Designing a minibinder against bacterial ArsC

A lone tyrosine, set among cysteines on a strand near the end of the chain, is the most distinctive residue at this site on the bacterial protein ArsC. Beside that strand lie helices bearing leucines and charged side chains.

The target sequence: MKPRILFLCTGNSARSQMAEALLTLIAGDHFDVASAGTHPVGVHPMTVAVMKELGVERSGYRSKSVQEFIGQQFDYVITVCDRAKETCPIFPSASRLLHWSFDDPASVTEAVRREAFVRVRDEIADRICRFCLQEMRLSPAALTCYCCVTDTTDRGR

The starting binder, 86 residues long: QTLKIEGITFTANEKTGTMTIKVEKTGKQFYVRVSGGKMMIFAPEKLTKKQKKELKKFFEKNLPKIVEKFPLFKKALEKVIEKFLN

The predicted pose of the binder on its target:
């Protein structure tokens, strides 16, 4: 009965892990959520750290191959990096295939890596909130987050 | 920078525009980010009606003190009350 969502990236180490954790946090009562990678490389420690800052305490963070999900049905498969879109074969069991582009927070120097992870985490959260409200038509009261983007037309009111 | 009032801890970093609001009794917390004309608030999961009422009273009493120390977060704290504590 819940829509089933698979987030994909290459490594399943940062962006798709954050997307899975964030959708679960924001609207987990409304979705069955998983994540995977085309070439899993282990969960980045900063992924765990920046999610813990939001109060997310997940045991069993695991970087998973998309091969583990072959034959399973998904309502949405959502690629979260450009490389996964280019290299991911068509997922034949998905009702919808979506692409959301986010920067790789691990590609920056160590000096700015935590800040990059926080920024990308919050960008993913904003996109998830908009997906829930605008595309899935959930009530704002069903979400555990609030996101407000300054509308240029509101400045003139 | 940290402010503790009546069992609630506010920890803010104005350089990043971030604040956590932790209810020490339960360990539940809000996370707030204010940056680049955007505001993002994550509420703790499953606040009870009683917990919401107690937090609403707490904020109504103490918001001026909190805002005096952390003025960057005034609008975000007002949104916490409006969106999550009614």
């Amino acid at each position: 009965m819940k829509p089933r969502i698979l987030f994909l990236c290459t490594g399943n180490s940062a962006r798709s892990q954050m997307a899975e954790a964030l959708l679960t946090l924001i609207a987990g009562d409304h979705f069955d959520v998983a994540s995977a990678g085309t070439h899993p490389v282990g969960v980045h420690p900063m992924t765990v750290a920046v999610m813990k800052e939001l109060g997310v305490e997940r045991s069993g963070y695991r970087s998973k191959s998309v091969q583990e999900f072959i034959g399973q049905q998904f309502d949405y498969v959502i690629t979260v990096c450009d490389r996964a879109k280019e290299t991911c074969p068509i997922f034949p069991s998905a009702s919808r295939l979506l692409h959301w582009s986010f920067d790789d927070p691990a590609s920056v120097t160590e000096a700015v890596r935590r800040e990059a992870f926080v920024r990308v985490r919050d960008e993913i959260a904003d996109r998830i909130c908009r997906f829930c409200l605008q595309e899935m038509r959930l009530s704002p009261a069903a979400l555990t987050c609030y996101c407000c983007v300054t509308d240029t037309t509101d400045r003139g009111r | 920078q940290t402010l503790k009032i009546e069992g609630i801890t506010f920890t803010a970093n104005e350089k990043t525009g971030t604040m956590t609001i932790k209810v020490e009794k339960t360990g539940k917390q809000f996370y707030v980010r204010v940056s680049g004309g955007k505001m993002m608030i994550f509420a703790p999961e499953k606040l009870t009606k009683k917990q919401k009422k107690e937090l609403k009273k707490f904020f109504e009493k103490n918001l001026p003190k909190i805002v005096e120390k952390f003025p960057l977060f005034k609008k975000a704290l007002e949104k916490v009350i409006e969106k999550f504590l009614n």

Every structure and outcome described here was computed from models of the interface, and none was measured. Each mutant was compared with the parent sequence, meaning the best design up to that point, and all substitutions were in the binder. The starting design had no reliable predicted position on the target.

1. M40->F and F42->T changed the binder's fifth strand, where neither old residue had dependable contacts. The predicted interaction with the target suffered. Moving the aromatic ring along the strand and leaving a small polar residue in its place produced no settled complex, so the starting design stayed.

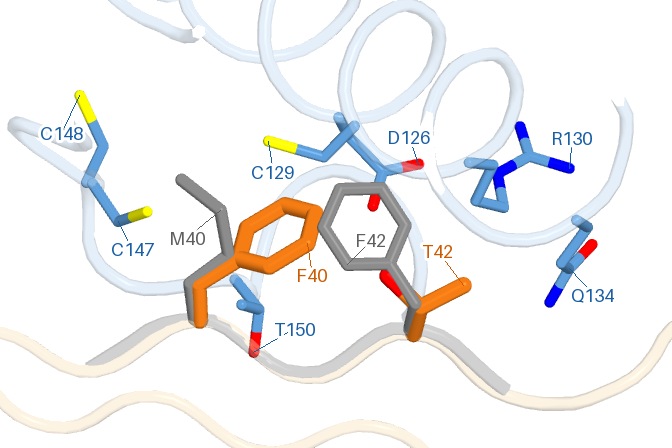
M40->F and F42->T near target D126, C129 and C147, binders overlaid, with old side chains in gray, new ones in orange and target residues in blue. Dashes in these pictures mark polar contacts in a single prediction; the text goes by what most predictions agree on, which may be fewer bonds.

2. Y31->W enlarged a ring on the fourth strand, and F42->H put a more polar ring on the fifth. Neither old residue had known partners. As a result of the pair, predicted affinity was lost. The binder's position remained uncertain, leaving no contacts to explain the drop, and both were discarded.

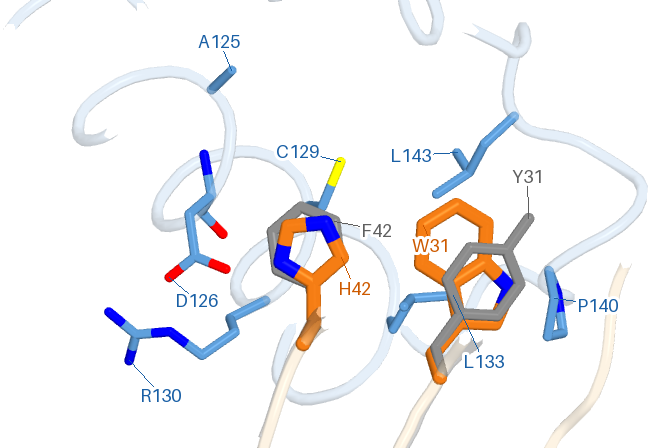
Y31->W and F42->H, binders overlaid, near target A125, D126, C129 and L133.

3. M40->L and F42->E placed a branched hydrocarbon and an acid at the same two unanchored fifth-strand positions. The consequence for modelled complex formation was a loss. Again no trustworthy arrangement emerged, so neither substitution could be blamed individually, and neither was kept.

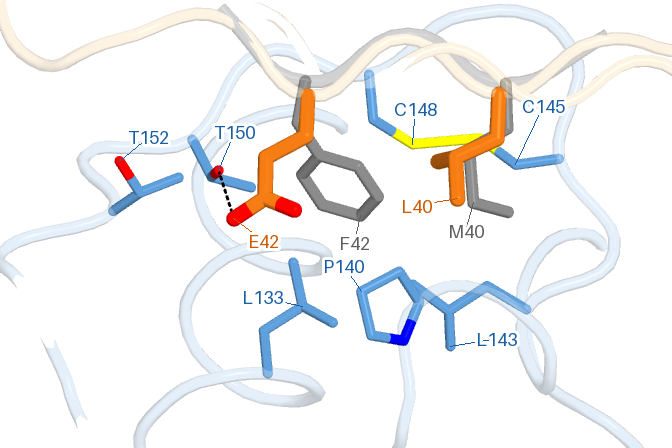
M40->L and F42->E, binders overlaid, near target L133, L143, C145 and C148.

4. M39->E swapped a flexible, nonpolar fifth-strand residue, with no established contacts, for a charged one. Versus the parent sequence, this mutant was predicted to be the weaker binder. It did not dock convincingly either, which left the cause open, and M39 stayed.

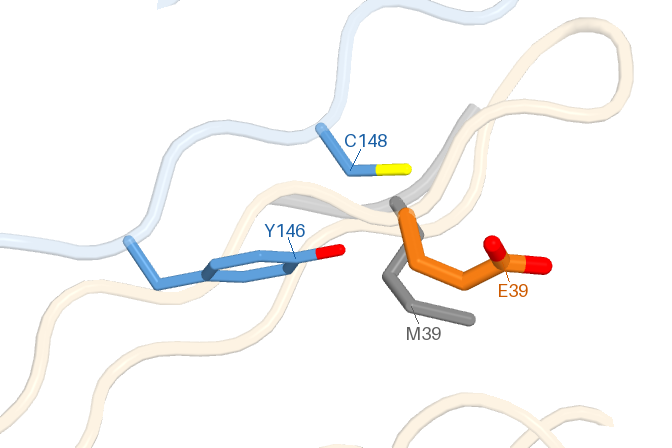
M39->E beside target Y146 and C148.

5. A43->Q lengthened a residue in the loop after the fifth strand, where the alanine had no definite partner. What it did was reduce predicted binding. The model still could not place the binder with confidence and offered no structural reason. The starting design remained the parent sequence.

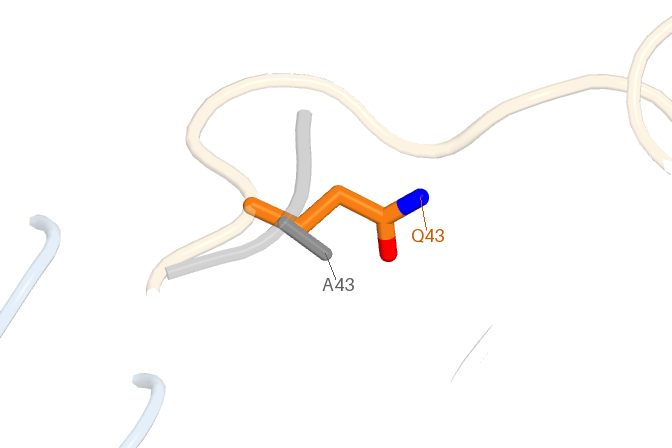
A43->Q, binders overlaid, with no target residue close enough to draw.

6. G37->N altered the loop before the fifth strand, and F42->I replaced the ring on that strand with a branched side chain. Neither old residue had reliable contacts. The predicted interaction benefited greatly, and a well-defined complex appeared. N37 rested against target T150, while I42 nestled against target L25 and L54. Isoleucine favors strands and plausibly suited those leucines, although this mutant could not divide the credit. Both substitutions entered the parent sequence.

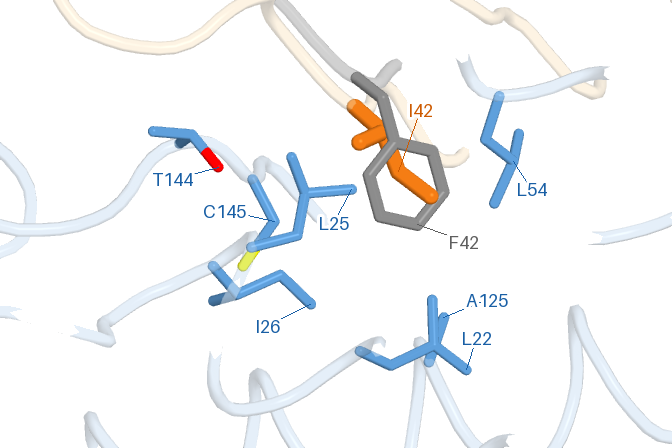
F42->I among target L22, L25, I26, L54 and C145.

7. K38->R changed a fifth-strand lysine that lay against target V149, and E45->P a loop glutamate that only grazed target T144. With the pair, predicted affinity was gained. R38 kept the V149 contact and formed a salt bridge with target D126, while P45 settled onto target L25. Either the charge pairing or a stiffer, more hydrophobic loop could have helped. Both were carried forward.

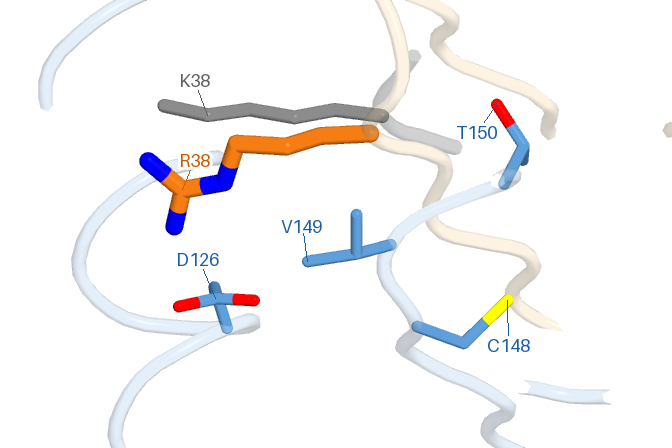
K38->R with target D126, C148, V149 and T150.

8. Q29->R replaced a fourth-strand glutamine that hydrogen-bonded to the backbone of target E53 and leaned on target L54. For modelled complex formation, this meant a gain. R29 kept the backbone bond but lost the L54 contact, and a salt bridge between binder K46 and target D29 disappeared. The contacts therefore did not explain the improvement, though a positive charge near the acidic E53 may have been favorable. R29 joined the parent sequence.

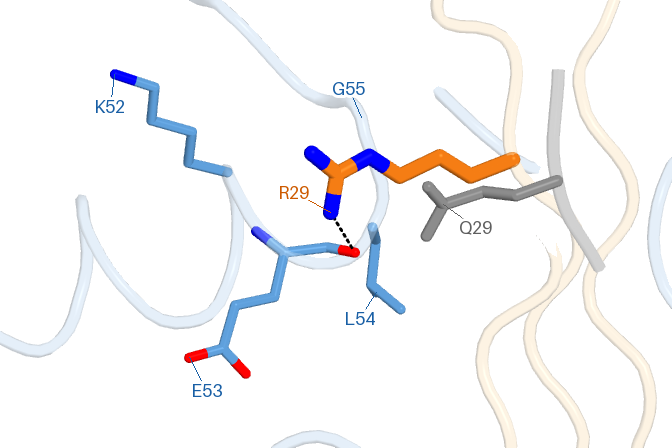
Q29->R beside target K52, E53, L54 and G55.

9. F84->Y added a hydroxyl to a ring on the binder's second helix that lay across target T144, C145 and Y146. The mutant was predicted to be a far weaker binder than the parent sequence. Y84 hydrogen-bonded to the backbone of target C145 and Y146 but stopped packing against C145, and the bridge from binder K46 to target D29 returned. The new bonds may not have repaid the cost of taking a hydroxyl out of water and crowding it against the strand. F84 stayed.

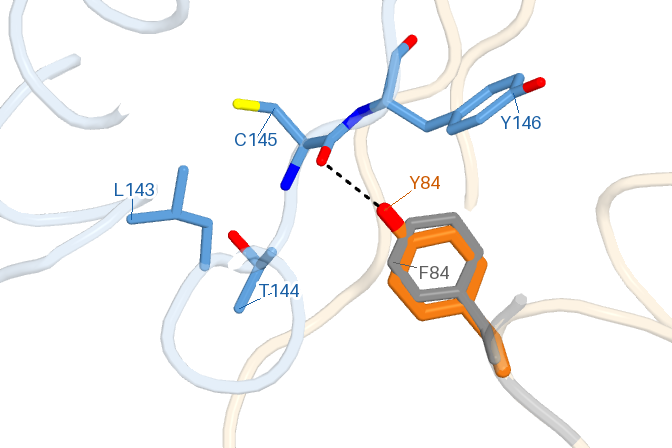
F84->Y against target L143, T144, C145 and Y146.

10. R33->Y replaced a fourth-strand arginine resting on target D122, and K83->R changed a second-helix lysine lying against target Y146. Together they sharply reduced predicted binding, and the complex was no longer well defined. Removing a positive charge beside D122 seemed the likelier cause, since position 83 kept its charge, but the two were not separated. Both were dropped.

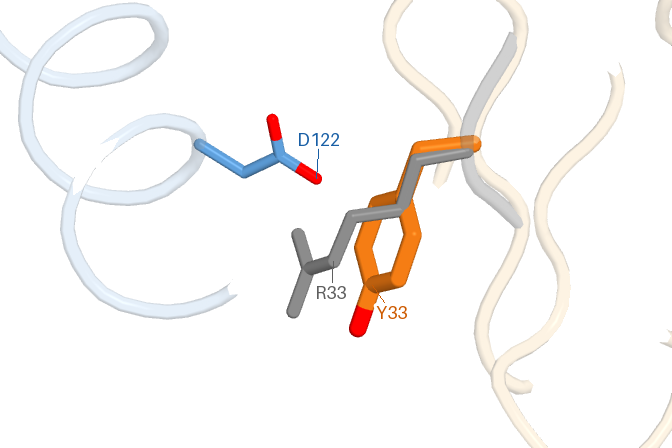
R33->Y beside target D122, with the two designs overlaid.

11. R33->G removed the side chain that met target D122, and P45->A removed the loop ring that met target L25. The predicted interaction suffered badly, with no dependable placement left. Both substitutions gave up contact surface and loosened the backbone, so either could have been responsible. The parent sequence was unchanged.

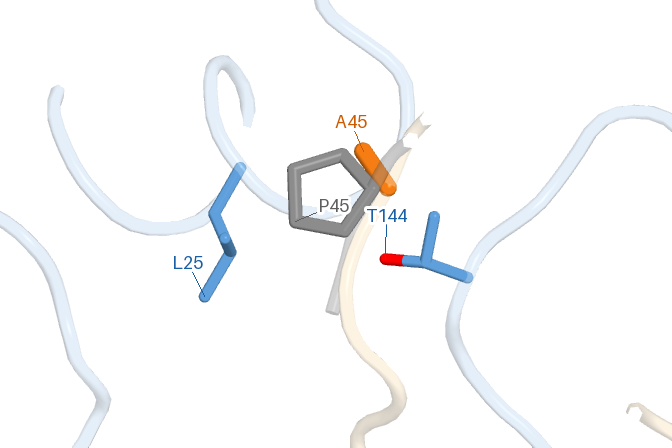
P45->A near target L25 and T144, with the two designs overlaid.

12. I42->F restored the original ring at a fifth-strand position where isoleucine now touched target L25. As a result, a great deal of predicted affinity was lost. F42 reached more widely, meeting target L25, I26, L54, A125 and C145. However, binder A43 lost its backbone hydrogen bond and packing with target T144, and binder P45 came away from L25. The bulky ring apparently propped the neighboring loop off the surface. I42 stayed, now with evidence of its own value.

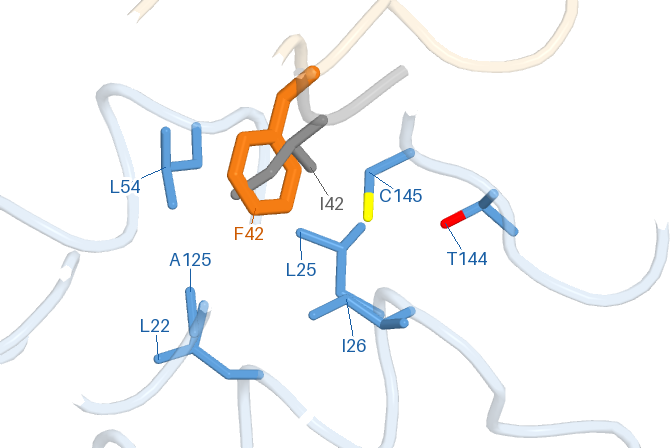
I42->F among target L22, L25, I26, L54, A125 and C145.

13. R38->Q neutralized a fifth-strand arginine that, in the current parent sequence, only brushed target C148 and T150 and no longer bridged to target D126. The computed effect on complex formation was a large loss. Q38 made only glancing contact with target C148 and V149, while binder R29 picked up packing with target L54. These small shifts hardly explained the result, but longer-range attraction to acids such as D126 may have mattered. The substitution was rejected.

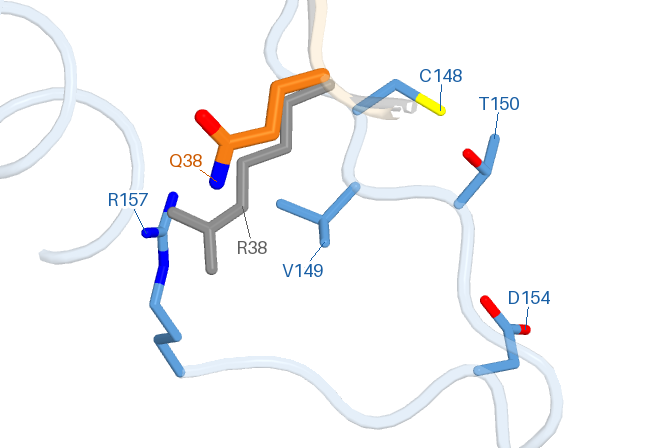
R38->Q near target C148, V149, T150 and D154.

14. N37->H changed a loop residue then hydrogen-bonded to target T153, and K79->E reversed the charge of a second-helix residue lying on target Y146. The mutant was predicted to bind about as well as the parent sequence. H37 formed backbone hydrogen bonds with target T150 and touched target D151, while E79 still lay on Y146. Backbone atoms and a side chain's hydrocarbon stem can make such contacts regardless of charge, which may explain the tolerance, though opposing effects could also have cancelled. Neither was adopted.

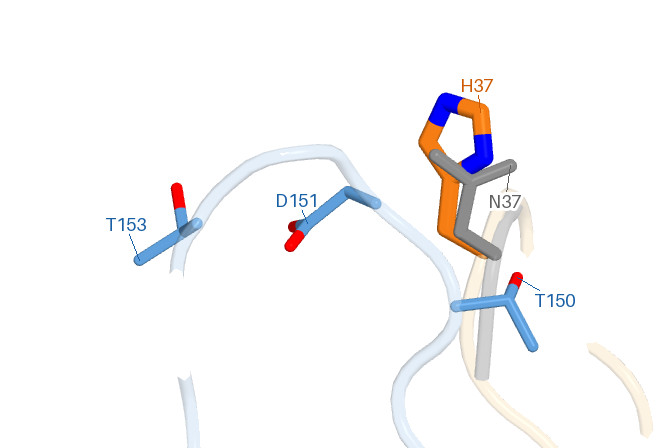
N37->H with target T150, D151 and T153.

15. Y31->F removed the hydroxyl from a fourth-strand tyrosine that packed against target L54 and D122 and hydrogen-bonded to target R121 and D122. R38->Y replaced the arginine skimming target C148 and T150. The pair greatly reduced predicted binding. F31 kept the packing but lost the hydrogen bonds. Y38 bonded to target D126 and pressed against it, along with target C147 and R155. The missing hydroxyl, the missing charge or both probably outweighed those additions, and the parent sequence stood.

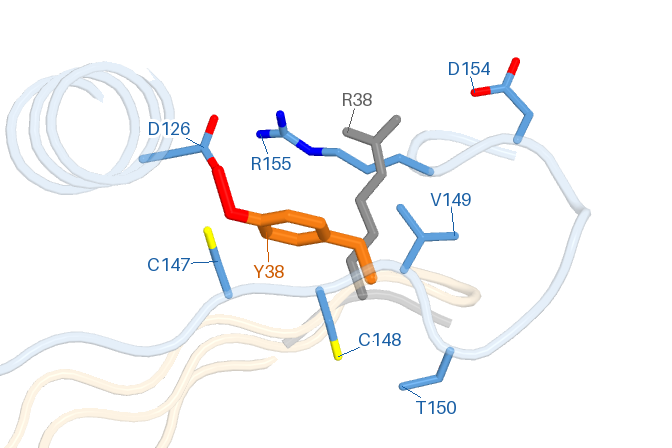
R38->Y with target D126, C147, V149 and R155.

16. R29->F replaced the arginine bonded to the backbone of target E53, while Y31->F again altered the tyrosine bonded to target R121 and D122. The modelled interaction suffered severely, and the binder lost its defined position. Phenylalanine side chains cannot supply those hydrogen bonds, so the fourth strand had probably lost its polar anchors. Their separate importance remained unknown, and both substitutions were discarded.

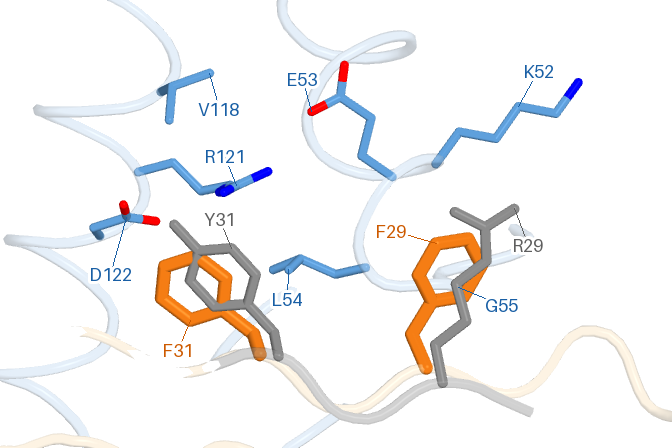
R29->F and Y31->F near target E53, L54, R121 and D122.

17. I41->L shifted the branch point of a fifth-strand residue that paired backbone to backbone with target Y146 and also packed against it. Predicted affinity was essentially neither gained nor lost. L41 preserved both interactions, as might be expected of a similarly sized hydrophobe. Binder R29 lost its bond to target E53 and binder A43 its packing with target T144, at little apparent cost. I41 was retained.

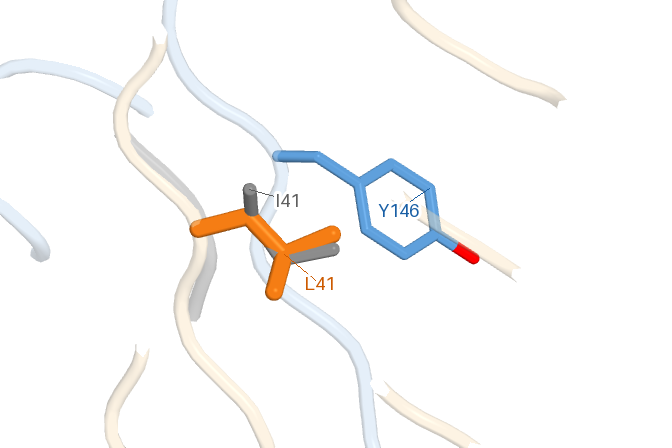
I41->L beside target Y146.

18. R38->K returned to lysine where arginine lightly touched target C148 and T150. M40->L replaced a fifth-strand methionine spread across target D122, A125, D126 and C147. The consequence for predicted complex formation was a gain. K38 lay against target V149, L40 touched only D122 and A125, and binder I42 regained target L54. A more compact residue at 40 may have let the strand seat better while position 38 stayed positive, but neither substitution was tested alone. Both were kept.

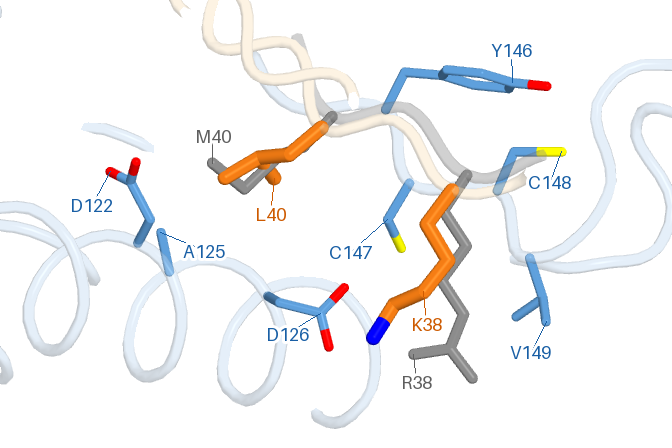
R38->K and M40->L with target D122, A125, D126, C147 and V149.

That mutant was the best design overall, with a confidently modelled interface and far better predicted binding than the start. It carried Q29->R, G37->N, M40->L, F42->I and E45->P, with position 38 back at lysine.

The final sequence: QTLKIEGITFTANEKTGTMTIKVEKTGKRFYVRVSGNKMLIIAPPKLTKKQKKELKKFFEKNLPKIVEKFPLFKKALEKVIEKFLN

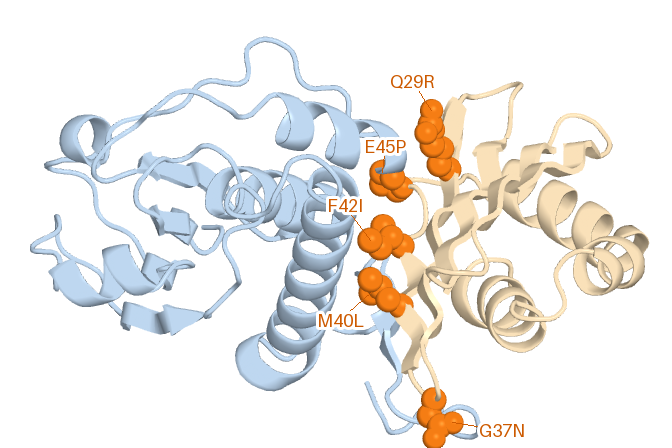
The final complex, with the target in pale blue, the binder in pale orange and side chains that differ from the start as orange spheres.

The predictions favor a binder that runs its backbone along the target's tyrosine-bearing strand, pairing binder N37, M39, I41 and A43 with target T150, C148, Y146 and T144, respectively. Around target Y146, they favor nonpolar packing from binder M39, isoleucine or leucine at 41, and phenylalanine at 84, with K79 and K83 alongside. Target L25 and L54 appear to want a compact, branched hydrophobe at binder position 42, with P45 covering L25 and L40 against target A125.

On the charged helical surface, the models favor R29 by target E53, Y31 bonded to target R121 and D122, and R33 in a salt bridge with D122, although positions 31 and 33 were only ever changed alongside others. Position 38 appears to need lysine or arginine. The predictions argue against a bulky ring at 42, a hydroxyl at 84, a neutral residue at 38 and stripping polar groups from the fourth strand. Extra contacts were no benefit in the models when they came at the expense of these features.